Designing an antibody Fv against a RelE/StbE toxin

The surface this antibody covers is a stretch of beta sheet, bordered by a helix, a leucine- and proline-bearing loop, and a charged C-terminal tail. It belongs to a type II toxin-antitoxin mRNA interferase toxin of the RelE/StbE family, from the Terrabacteria group. All structures and effects on binding described here are computed predictions, not laboratory measurements.

Target sequence: MPSYRSFVFTDTFLDSYTSRDFSAADRARFKRALRLLDEDERHPSLRLHQLQGPLAGVWSVSASDVLRITFERLDGGRKLLGVCSRHYDR

Starting design: VH: QVQLVESGGGVVQPGRSLRLSCAASGFRLKMHFIHWVRQTTGKGLEWVAIITLVTDRKYYADSVKGRLTISRDNSKNTLYLQMNSLRVEDTALYYCARTNEGGDYDDIAFDIWGQGTMVTVSS VL: DIQMTQSPSTLSASVGDRVTITCRASQSIGSALAWYQQKPGKAPNLLIYKASTLQSGVPSRFSGSGSGTEFTLTISSLQPDDFATYYCQQSGGDFTFGQGTRVEIK

Predicted structure:
Amino acid sequence: MPSYRSFVFTDTFLDSYTSRDFSAADRARFKRALRLLDEDERHPSLRLHQLQGPLAGVWSVSASDVLRITFERLDGGRKLLGVCSRHYDR
Amino acid sequence: QVQLVESGGGVVQPGRSLRLSCAASGFRLKMHFIHWVRQTTGKGLEWVAIITLVTDRKYYADSVKGRLTISRDNSKNTLYLQMNSLRVEDTALYYCARTNEGGDYDDIAFDIWGQGTMVTVSS
Amino acid sequence: DIQMTQSPSTLSASVGDRVTITCRASQSIGSALAWYQQKPGKAPNLLIYKASTLQSGVPSRFSGSGSGTEFTLTISSLQPDDFATYYCQQSGGDFTFGQGTRVEIK
């Protein structure tokens, strides 16, 4: 099994990741995004950015045009995974 | 169907406390950003508070900092606003509101609102 | 702290009119601007987010434009259901709302 050095998984993240709202293909995209995030969070395809305003401190990465993973930063460079979500920008 | 329902409002004297509840149905509250927003005729709409999804970090408008506390009970699918040391200027209709799912988090808007619960602080 | 100023405060119009409401931010907010409609006794209803993106289920007669500090909501042909109060809201800093524009029947 691949080892993620920087992640802390949460019940909320796992519940969202396994939600029936996501297909097997969607989950493959999430996994690829997590691998990239663990290797190099500045990878351009991730489009890493903070949420706006009072939610600064919550970070977002793209797993596809519409798929997102949120996380928060912990001491020691670890990332506390938040939620998988689908966003419709049209 | 997705719904938010606020409760716990009432008429209280200055310096007293109230606890507001926001019950979510049709979705799991632990997976969505839900805010408290209040409305008065004098100041209009005013954002009040947010709690983050996994670390439970809490952020407040300066006008309520130190007096109001947001919290969440995921097992009850309910958000709370504990209101202490209430002042006349806290008189408002209090809404909970969900961050819209159409954006990319680089802007924040509110697509689902409850009906609001009225808090009146008067002597 | 970013102040949002709406104009006009009140607008009288007839069904079929083109209606324009302006919102100004005290500093640049990029495109982080939403528009809401509110009717008496009801919660705000999201119309537009990210300055120009129409919320699902909102009629196409509503449109938004602008970036930076000046933003416009346009109703291309006012309908009876559109008499309401409209608010802008920024999220480029903290979250602040305009004071509202009431659209009344002429």
């Amino acid at each position: 099994m691949p080892s993620y050095r920087s992640f802390v998984f949460t019940d909320t993240f796992l519940d969202s990741y396994t939600s029936r709202d996501f297909s097997a293909a969607d989950r493959a995209r999430f996994k690829r995004a997590l691998r990239l995030l663990d290797e190099d969070e500045r990878h351009p395809s991730l489009r890493l950015h903070q949420l706006q305003g009072p939610l600064a401190g919550v970070w977002s990465v793209s797993a596809s045009d519409v798929l997102r993973i949120t996380f928060e930063r912990l001491d020691g460079g670890r990332k506390l995974l938040g939620v998988c979500s689908r966003h419709y920008d049209r | 169907q997705v719904q938010l329902v606020e409760s716990g409002g009432g008429v209280v004297q200055p310096g007293r406390s109230l606890r507001l509840s926001c019950a979510a149905s049709g979705f799991r509250l632990k997976m969505h950003f839900i805010h408290w927003v209040r409305q008065t005729t004098g100041k209009g709409l005013e954002w009040v508070a947010i709690i983050t999804l996994v670390t439970d970090r809490k952020y407040y408008a300066d006008s309520v900092k130190g007096r109001l506390t947001i919290s969440r009970d995921n097992s009850k699918n309910t958000l709370y606003l504990q209101m202490n040391s209430l002042r006349v200027e806290d008189t408002a209709l209090y809404y909970c509101a969900r961050t819209n799912e159409g954006g990319d988090y680089d802007d924040i808007a509110f697509d689902i609102w409850g009906q609001g619960t009225m808090v009146t602080v008067s002597s | 702290d970013i102040q949002m100023t709406q104009s006009p405060s009140t607008l009288s119009a007839s069904v079929g009119d083109r209606v324009t409401i302006t919102c100004r931010a005290s500093q640049s907010i990029g495109s982080a601007l939403a528009w809401y409609q509110q009717k008496p006794g009801k919660a705000p209803n999201l119309l537009i987010y990210k300055a120009s993106t129409l919320q699902s289920g909102v009629p196409s007669r509503f449109s938004g434009s602008g970036s930076g500090t000046e933003f416009t909501l346009t109703i291309s042909s006012l309908q009876p259901d559109d008499f309401a109060t409209y608010y802008c809201q920024q999220s480029g800093g903290d979250f602040t709302f305009g004071q509202g524009t009431r659209v009344e029947i002429k």

Numbering runs sequentially along each chain, with no antibody numbering scheme. Binder residues are marked heavy or light, and all others belong to the target.

1. Problem: Heavy Gly103 in CDR-H3 makes a backbone hydrogen bond to the target's His87. What does heavy G103R do? Solution: Predicted affinity decreases, and the starting design is kept. The arginine lies against Asp89, but the His87 bond disappears, as does one from heavy Asp106 to Gln52. A new backbone bond between light Gly93 and the target's Gly53 does not compensate. Glycine allows backbone shapes that other residues resist, and this loop may depend on that freedom.

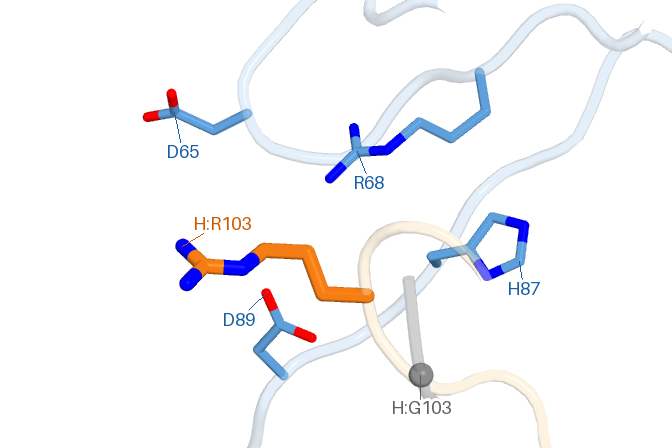
Heavy G103R, with the old residue in gray, the new side chain in orange, and target Asp65, Arg68, His87 and Asp89 in blue. Only one of the repeated predictions is pictured each time, with dashes for its possible hydrogen bonds; the text follows the consensus of the predictions, so the two can differ.

2. Problem: Heavy Met31 in CDR-H1 rests on Asp15 and Ser16 of the helix and Val83 of the sheet. How does heavy M31Y fare? Solution: Predicted affinity increases, making this the best design so far. Tyrosine keeps those partners and adds Thr12, although the salt bridge from heavy Arg28 to Asp15 is lost. A broad, rigid ring probably fills the junction of helix and sheet better than flexible methionine.

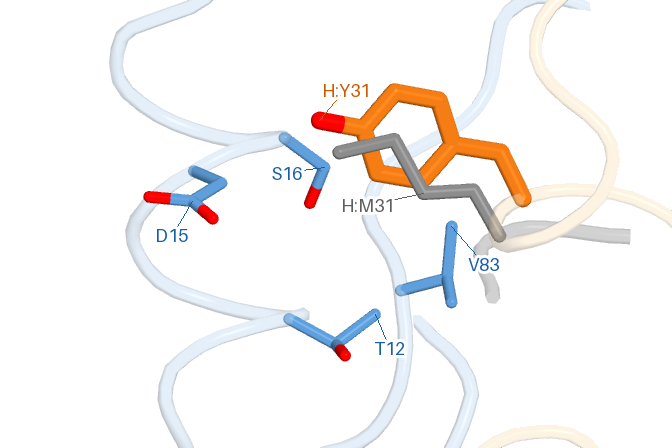
Heavy M31Y with target Thr12, Asp15, Ser16 and Val83.

3. Problem: Heavy Val54 in CDR-H2 sits against Thr12, Leu80 and Gly82, while heavy Gly103 bonds to His87. What follows from heavy V54Q + heavy G103K? Solution: Predicted affinity decreases sharply, and the variant is dropped. No reliable binding arrangement emerges, so there are no new contacts to read. Glutamine may be too long and polar for the valine's site, and lysine may disturb CDR-H3, but the effects cannot be separated here.

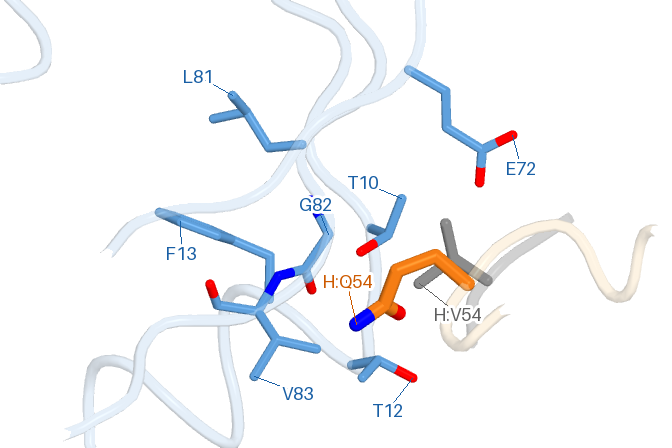
Heavy V54Q, laid onto the earlier design's pose, with nearby target residues including Thr10, Thr12, Gly82 and Val83.

4. Problem: Heavy Tyr105 in CDR-H3 contacts Leu51, Thr70 and His87 and hydrogen-bonds to that histidine. Light Asp94 in CDR-L3 grazes Pro54. What happens with heavy Y105A + light D94Y? Solution: There is a large decrease in predicted affinity, and neither mutation is kept. The antibody can no longer be placed with confidence. Removing a ring that spans loop and sheet is the likelier cause, though the added light-chain bulk could contribute.

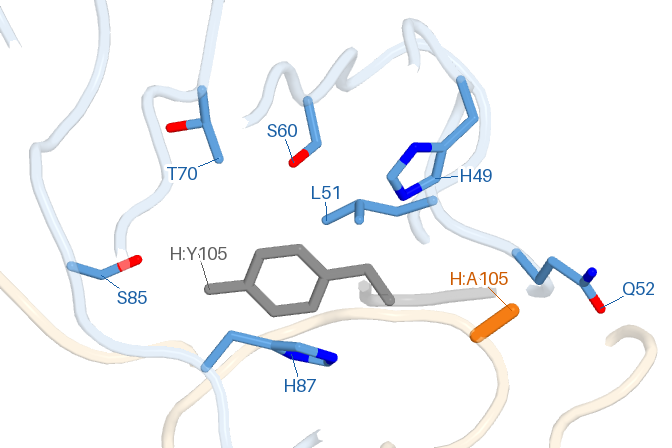
Heavy Y105A amid target residues including Leu51, Thr70 and His87.

5. Problem: Heavy Thr55 in CDR-H2 touches and hydrogen-bonds to Glu72, and light Tyr49 in the framework brushes Tyr88 and Asp89. What is the effect of heavy T55I + light Y49W? Solution: Predicted affinity decreases, so the best design so far stands. Isoleucine meets Glu72 and Leu80 without the hydrogen bond, and tryptophan leans on Arg90. Leaving a carboxylate beside a nonpolar group may cost more than the packing returns, although either mutation could be responsible.

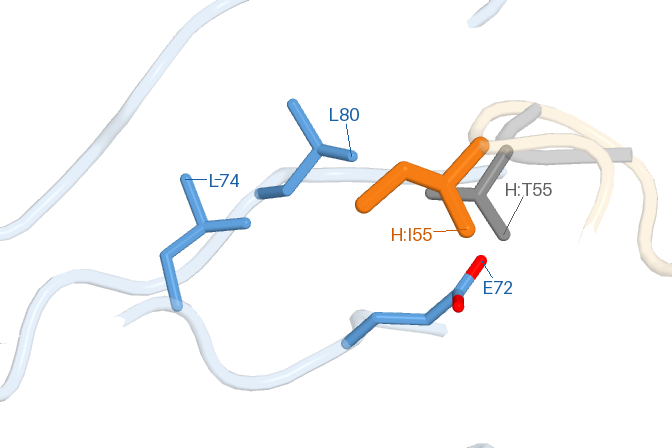
Heavy T55I with target Glu72, Leu74 and Leu80.

6. Problem: Valine is uncharged and much shorter than arginine. How does heavy G103V behave at the glycine that bonds to His87? Solution: Predicted affinity decreases steeply, and the glycine stays. The modelled complex is too uncertain to yield contacts. Positive charge alone therefore cannot explain the trouble at this position, and a side chain more plausibly crowds or stiffens the turn.

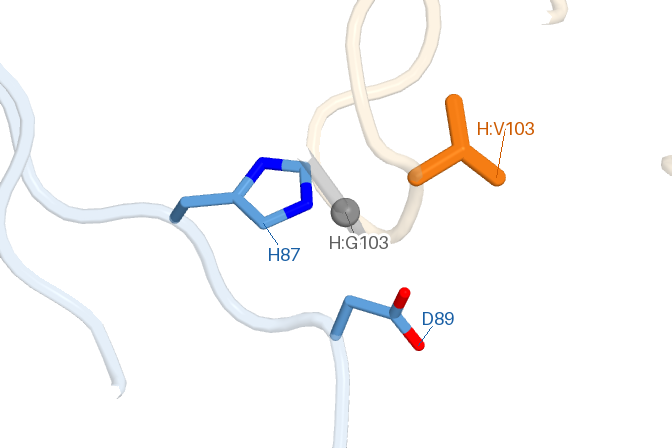
Heavy G103V with target His87 and Asp89.

7. Problem: Heavy Asn100 in CDR-H3 has no consistent contact with the target, and light Gly92 in CDR-L3 only skims Gln52. What comes of heavy N100F + light G92K? Solution: Predicted affinity increases, and both mutations are carried forward. The phenylalanine makes no lasting target contact, and the lysine just reaches Gln52 and Gly53. Elsewhere, heavy Ile108 settles on Leu55 while light Phe95 leaves Gln52. The contacts do not clearly explain the gain, which may reflect altered loop shape.

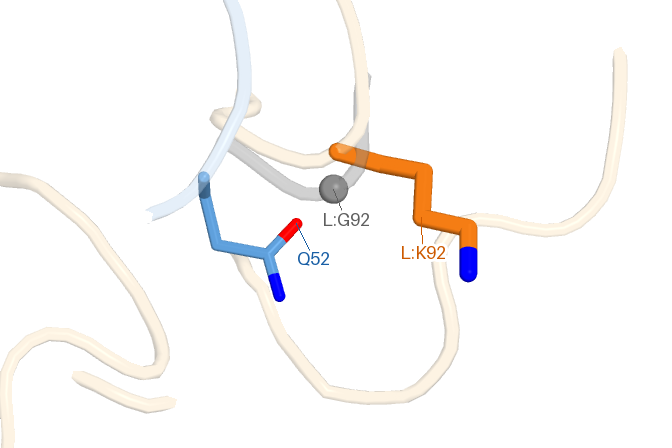
Light G92K with target Gln52.

8. Problem: Heavy Tyr105 lies across Leu51, Thr70 and His87, its hydrogen-bond partner, while light Gln55 in CDR-L2 has no regular target contact. Where does heavy Y105S + light Q55H lead? Solution: Predicted affinity decreases greatly, and the pair is discarded. Serine only grazes His49, and the new histidine finds no partner. Heavy Tyr31 gains hydrogen bonds to the helix backbone, but CDR-H3 loses backbone bonds to His87 and Tyr88 and the salt bridge from heavy Asp104 to Arg68. Together with the alanine variant, this suggests that the ring braces the surrounding loop.

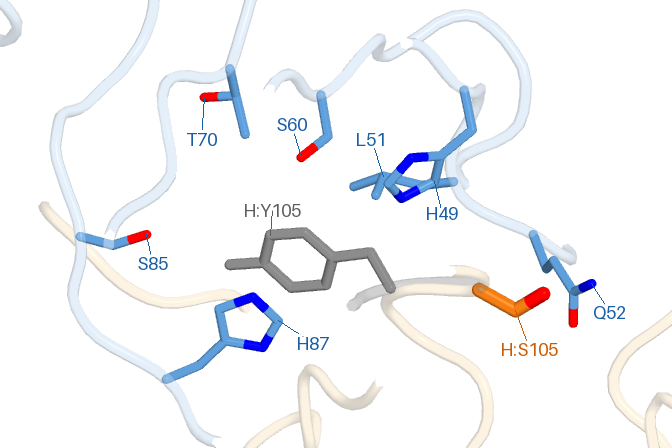
Heavy Y105S amid target residues including His49, Leu51, Thr70 and His87.

9. Problem: Heavy Thr55 hydrogen-bonds to Glu72, and heavy Gly103 to His87. What should we expect of heavy T55H + heavy G103K? Solution: The result is a decrease in predicted affinity, so neither is adopted. Histidine preserves the Glu72 bond and reaches Leu80. Lysine contacts Asp65 and Asp89 and makes a backbone bond to Arg68 in place of His87, while heavy Asp104 loses its salt bridge to Arg68. A rearranged CDR-H3 is a plausible cause, given the other variants at this glycine.

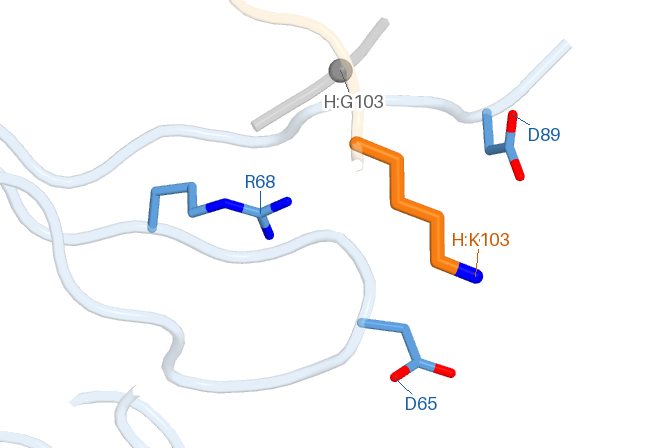
Heavy G103K with target Asp65, Arg68 and Asp89.

10. Problem: Heavy Thr52 in CDR-H2 makes only faint contact with Leu55, Val58 and Glu72. What does heavy T52R bring? Solution: Predicted affinity decreases sharply, and threonine is retained. The arginine forms a salt bridge with Glu72, bonds to the Ala56 backbone and rests on Val58. However, heavy Tyr59 comes off Pro54, and heavy Asp106 loses its bond to Gln52. Accommodating so long a side chain probably disturbs the wider fit.

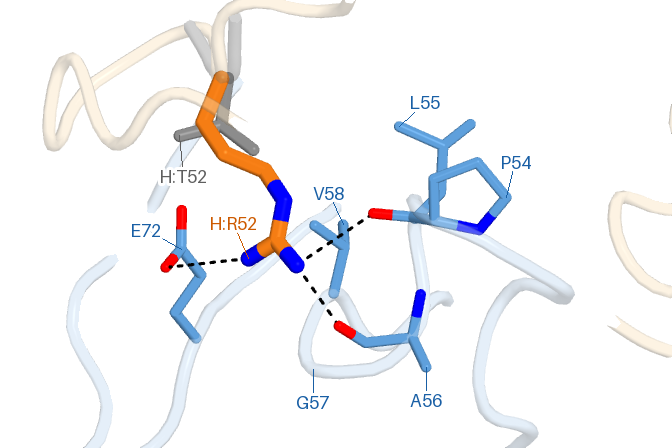
Heavy T52R amid target residues including Pro54, Ala56, Val58 and Glu72.

11. Problem: Heavy Tyr31 covers Thr12, Asp15, Ser16 and Val83, and heavy Asp107 in CDR-H3 brushes Gln52. How does heavy Y31F + heavy D107E compare? Solution: Predicted affinity increases, and this variant becomes the best design so far. Both new residues keep their predecessors' contacts, and heavy Lys30 regains its contact with Thr12. The tyrosine hydroxyl appears dispensable, but neither mutation can be credited alone.

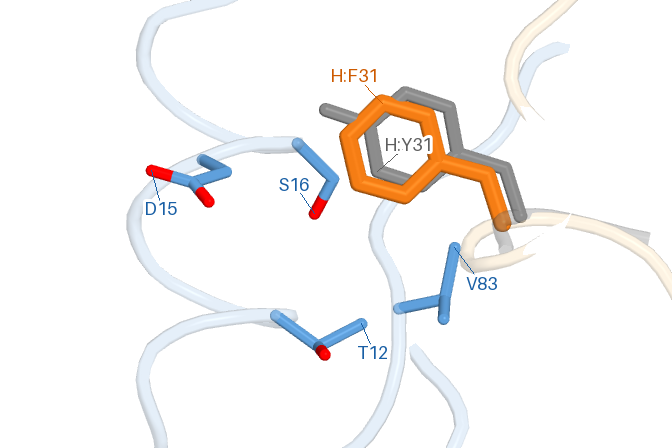
Heavy Y31F with target Thr12, Asp15, Ser16 and Val83.

12. Problem: Light Thr53 in CDR-L2 rests against Arg90, and light Ser91 in CDR-L3 skims Gln52 and Gly53. What about light T53F + light S91L? Solution: Predicted affinity decreases, and both are set aside. Phenylalanine loses hold of Arg90, and leucine scarcely meets Gln52. CDR-H3 gains some contacts but gives up those of heavy Gly103 with His87, heavy Asp104 with Arg68 and heavy Tyr105 with Leu51. Extra light-chain bulk may displace that neighbouring loop.

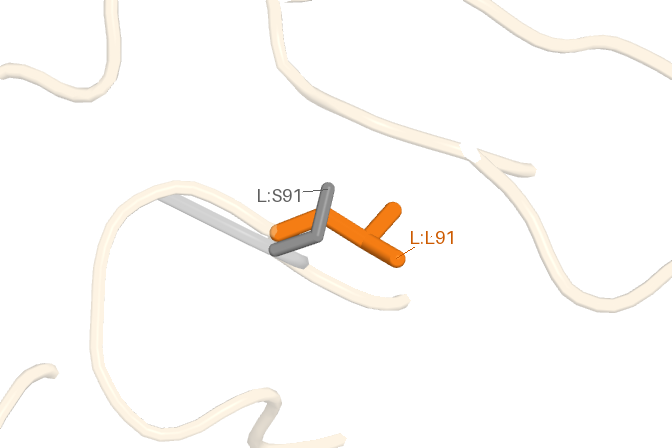
Light S91L, with no target residue near enough to be drawn.

13. Problem: Heavy Arg57 in CDR-H2 forms a salt bridge with Glu72 and a hydrogen bond to the Ala56 backbone. What results from heavy R57S? Solution: Predicted affinity is essentially unchanged, and the arginine stays. Serine makes neither interaction, and heavy Lys30 slips off Thr12. The arginine's bonds may only just repay the cost of shedding water and immobilizing a long side chain.

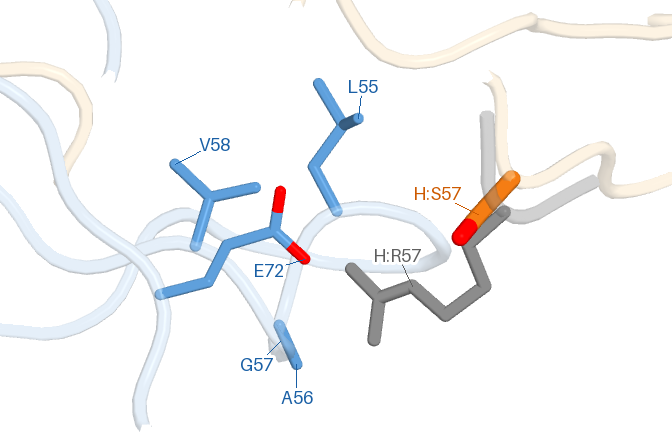
Heavy R57S amid target residues including Ala56, Val58 and Glu72.

14. Problem: In CDR-H2, heavy Leu53 lies on Val83 and heavy Thr55 bonds to Glu72. How does heavy L53D + heavy T55L turn out? Solution: A large decrease in predicted affinity rules the variant out. Aspartate still sits on Val83, while the new leucine contacts Leu80 instead of Glu72. CDR-H3 gains hydrogen bonds to Ser85 and His49. A charge against a nonpolar surface and the lost threonine bond may both contribute to the decline.

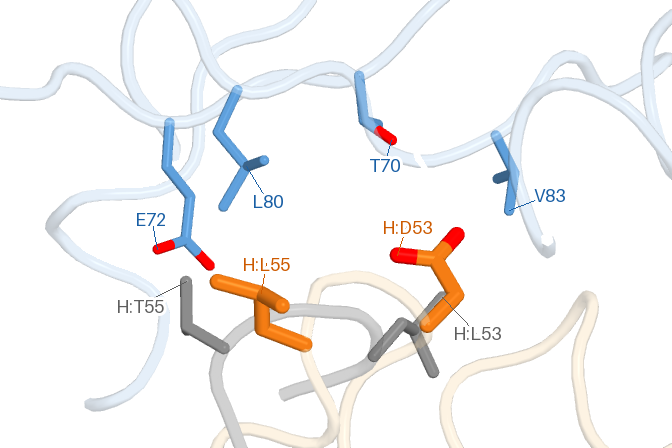
Heavy L53D + heavy T55L with target Thr70, Glu72, Leu80 and Val83.

15. Problem: Heavy Phe31 covers Thr12, Asp15, Ser16 and Val83, while heavy Asp104 pairs with Arg68 and makes a backbone bond to His49. What does heavy F31L + heavy D104Y do? Solution: Predicted affinity decreases steeply, leaving the best design so far in place. Leucine retains only Ser16, and tyrosine lies against Arg47 with neither of the aspartate's bonds. Other contacts shift too, with heavy Tyr105 moving from Leu51 to His49. Separate anchors seem to weaken together, in unknown proportion.

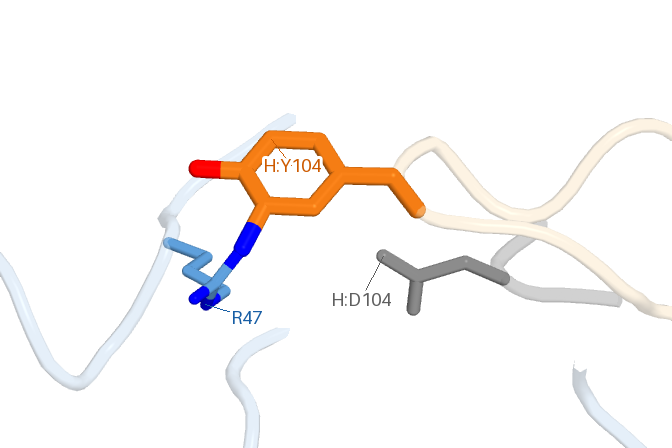
Heavy D104Y with target Arg47, the old binder laid onto the new pose.

16. Problem: Heavy Asp106 in CDR-H3 makes glancing contact with His49 and Gln52. What happens when heavy D106E lengthens it? Solution: Predicted affinity holds about level, and aspartate is kept. Glutamate rests on His49 and makes a backbone bond to Gln52. Its extra flexibility may offset the closer contact.

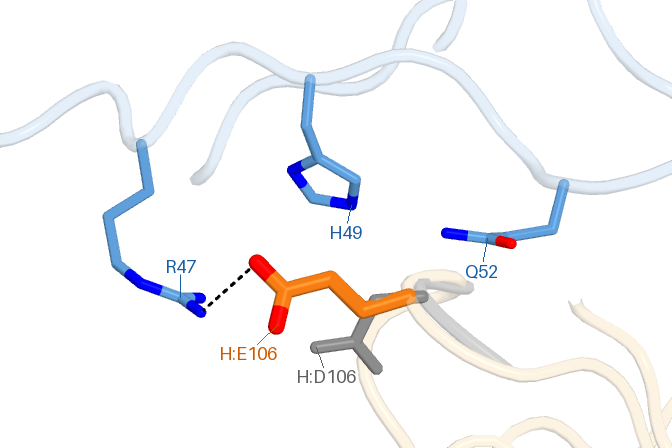
Heavy D106E with target Arg47, His49 and Gln52.

The best design overall is variant 11, which carries heavy M31F + heavy N100F + heavy D107E + light G92K relative to the start. Its predicted affinity is far higher than the starting design's, and its interface is modelled with confidence.

Final design: VH: QVQLVESGGGVVQPGRSLRLSCAASGFRLKFHFIHWVRQTTGKGLEWVAIITLVTDRKYYADSVKGRLTISRDNSKNTLYLQMNSLRVEDTALYYCARTFEGGDYDEIAFDIWGQGTMVTVSS VL: DIQMTQSPSTLSASVGDRVTITCRASQSIGSALAWYQQKPGKAPNLLIYKASTLQSGVPSRFSGSGSGTEFTLTISSLQPDDFATYYCQQSKGDFTFGQGTRVEIK

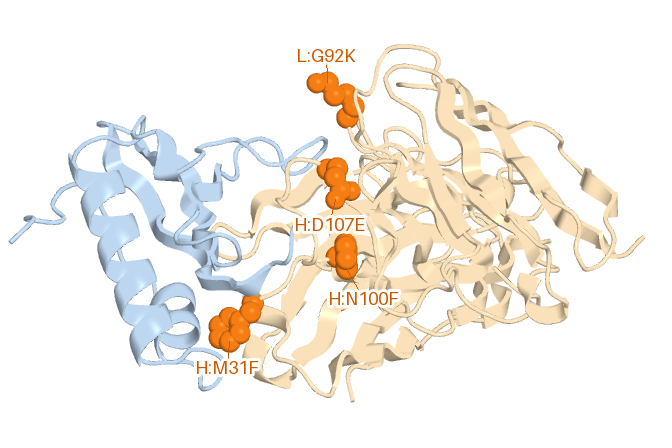
The whole final complex, with the target in pale blue, the binder in pale orange, and side chains that differ from the start as orange spheres.

What does this target want from a binder? The predictions favor an interface carried mainly by the heavy chain, with an aromatic ring at heavy position 31 where the helix meets Val83. In CDR-H3 they favor heavy Gly103 beside His87 and, on the evidence of paired mutations, acidic heavy Asp104 facing Arg68 and aromatic heavy Tyr105 spanning Leu51, Thr70 and His87. Paired mutations also point to nonpolar heavy Leu53 and heavy Val54 on the sheet, and to small, hydrogen-bonding heavy Thr55 at Glu72. Heavy Phe100 with light Lys92, and heavy Glu107, belong to favored combinations, though their individual roles are unresolved. Nonpolar and aromatic residues, including heavy Phe33, heavy Trp47 and light Phe95, cover Pro54 and Leu55 but remain untested.

Heavy positions 57 and 106 tolerate the substitutions tried. The predictions disfavor replacing heavy Gly103, shrinking heavy Tyr105, putting arginine at heavy position 52, and enlarging light positions 53 and 91 together. Throughout, they tend to reward preserving the existing fit, especially in CDR-H3, over adding a contact at its expense.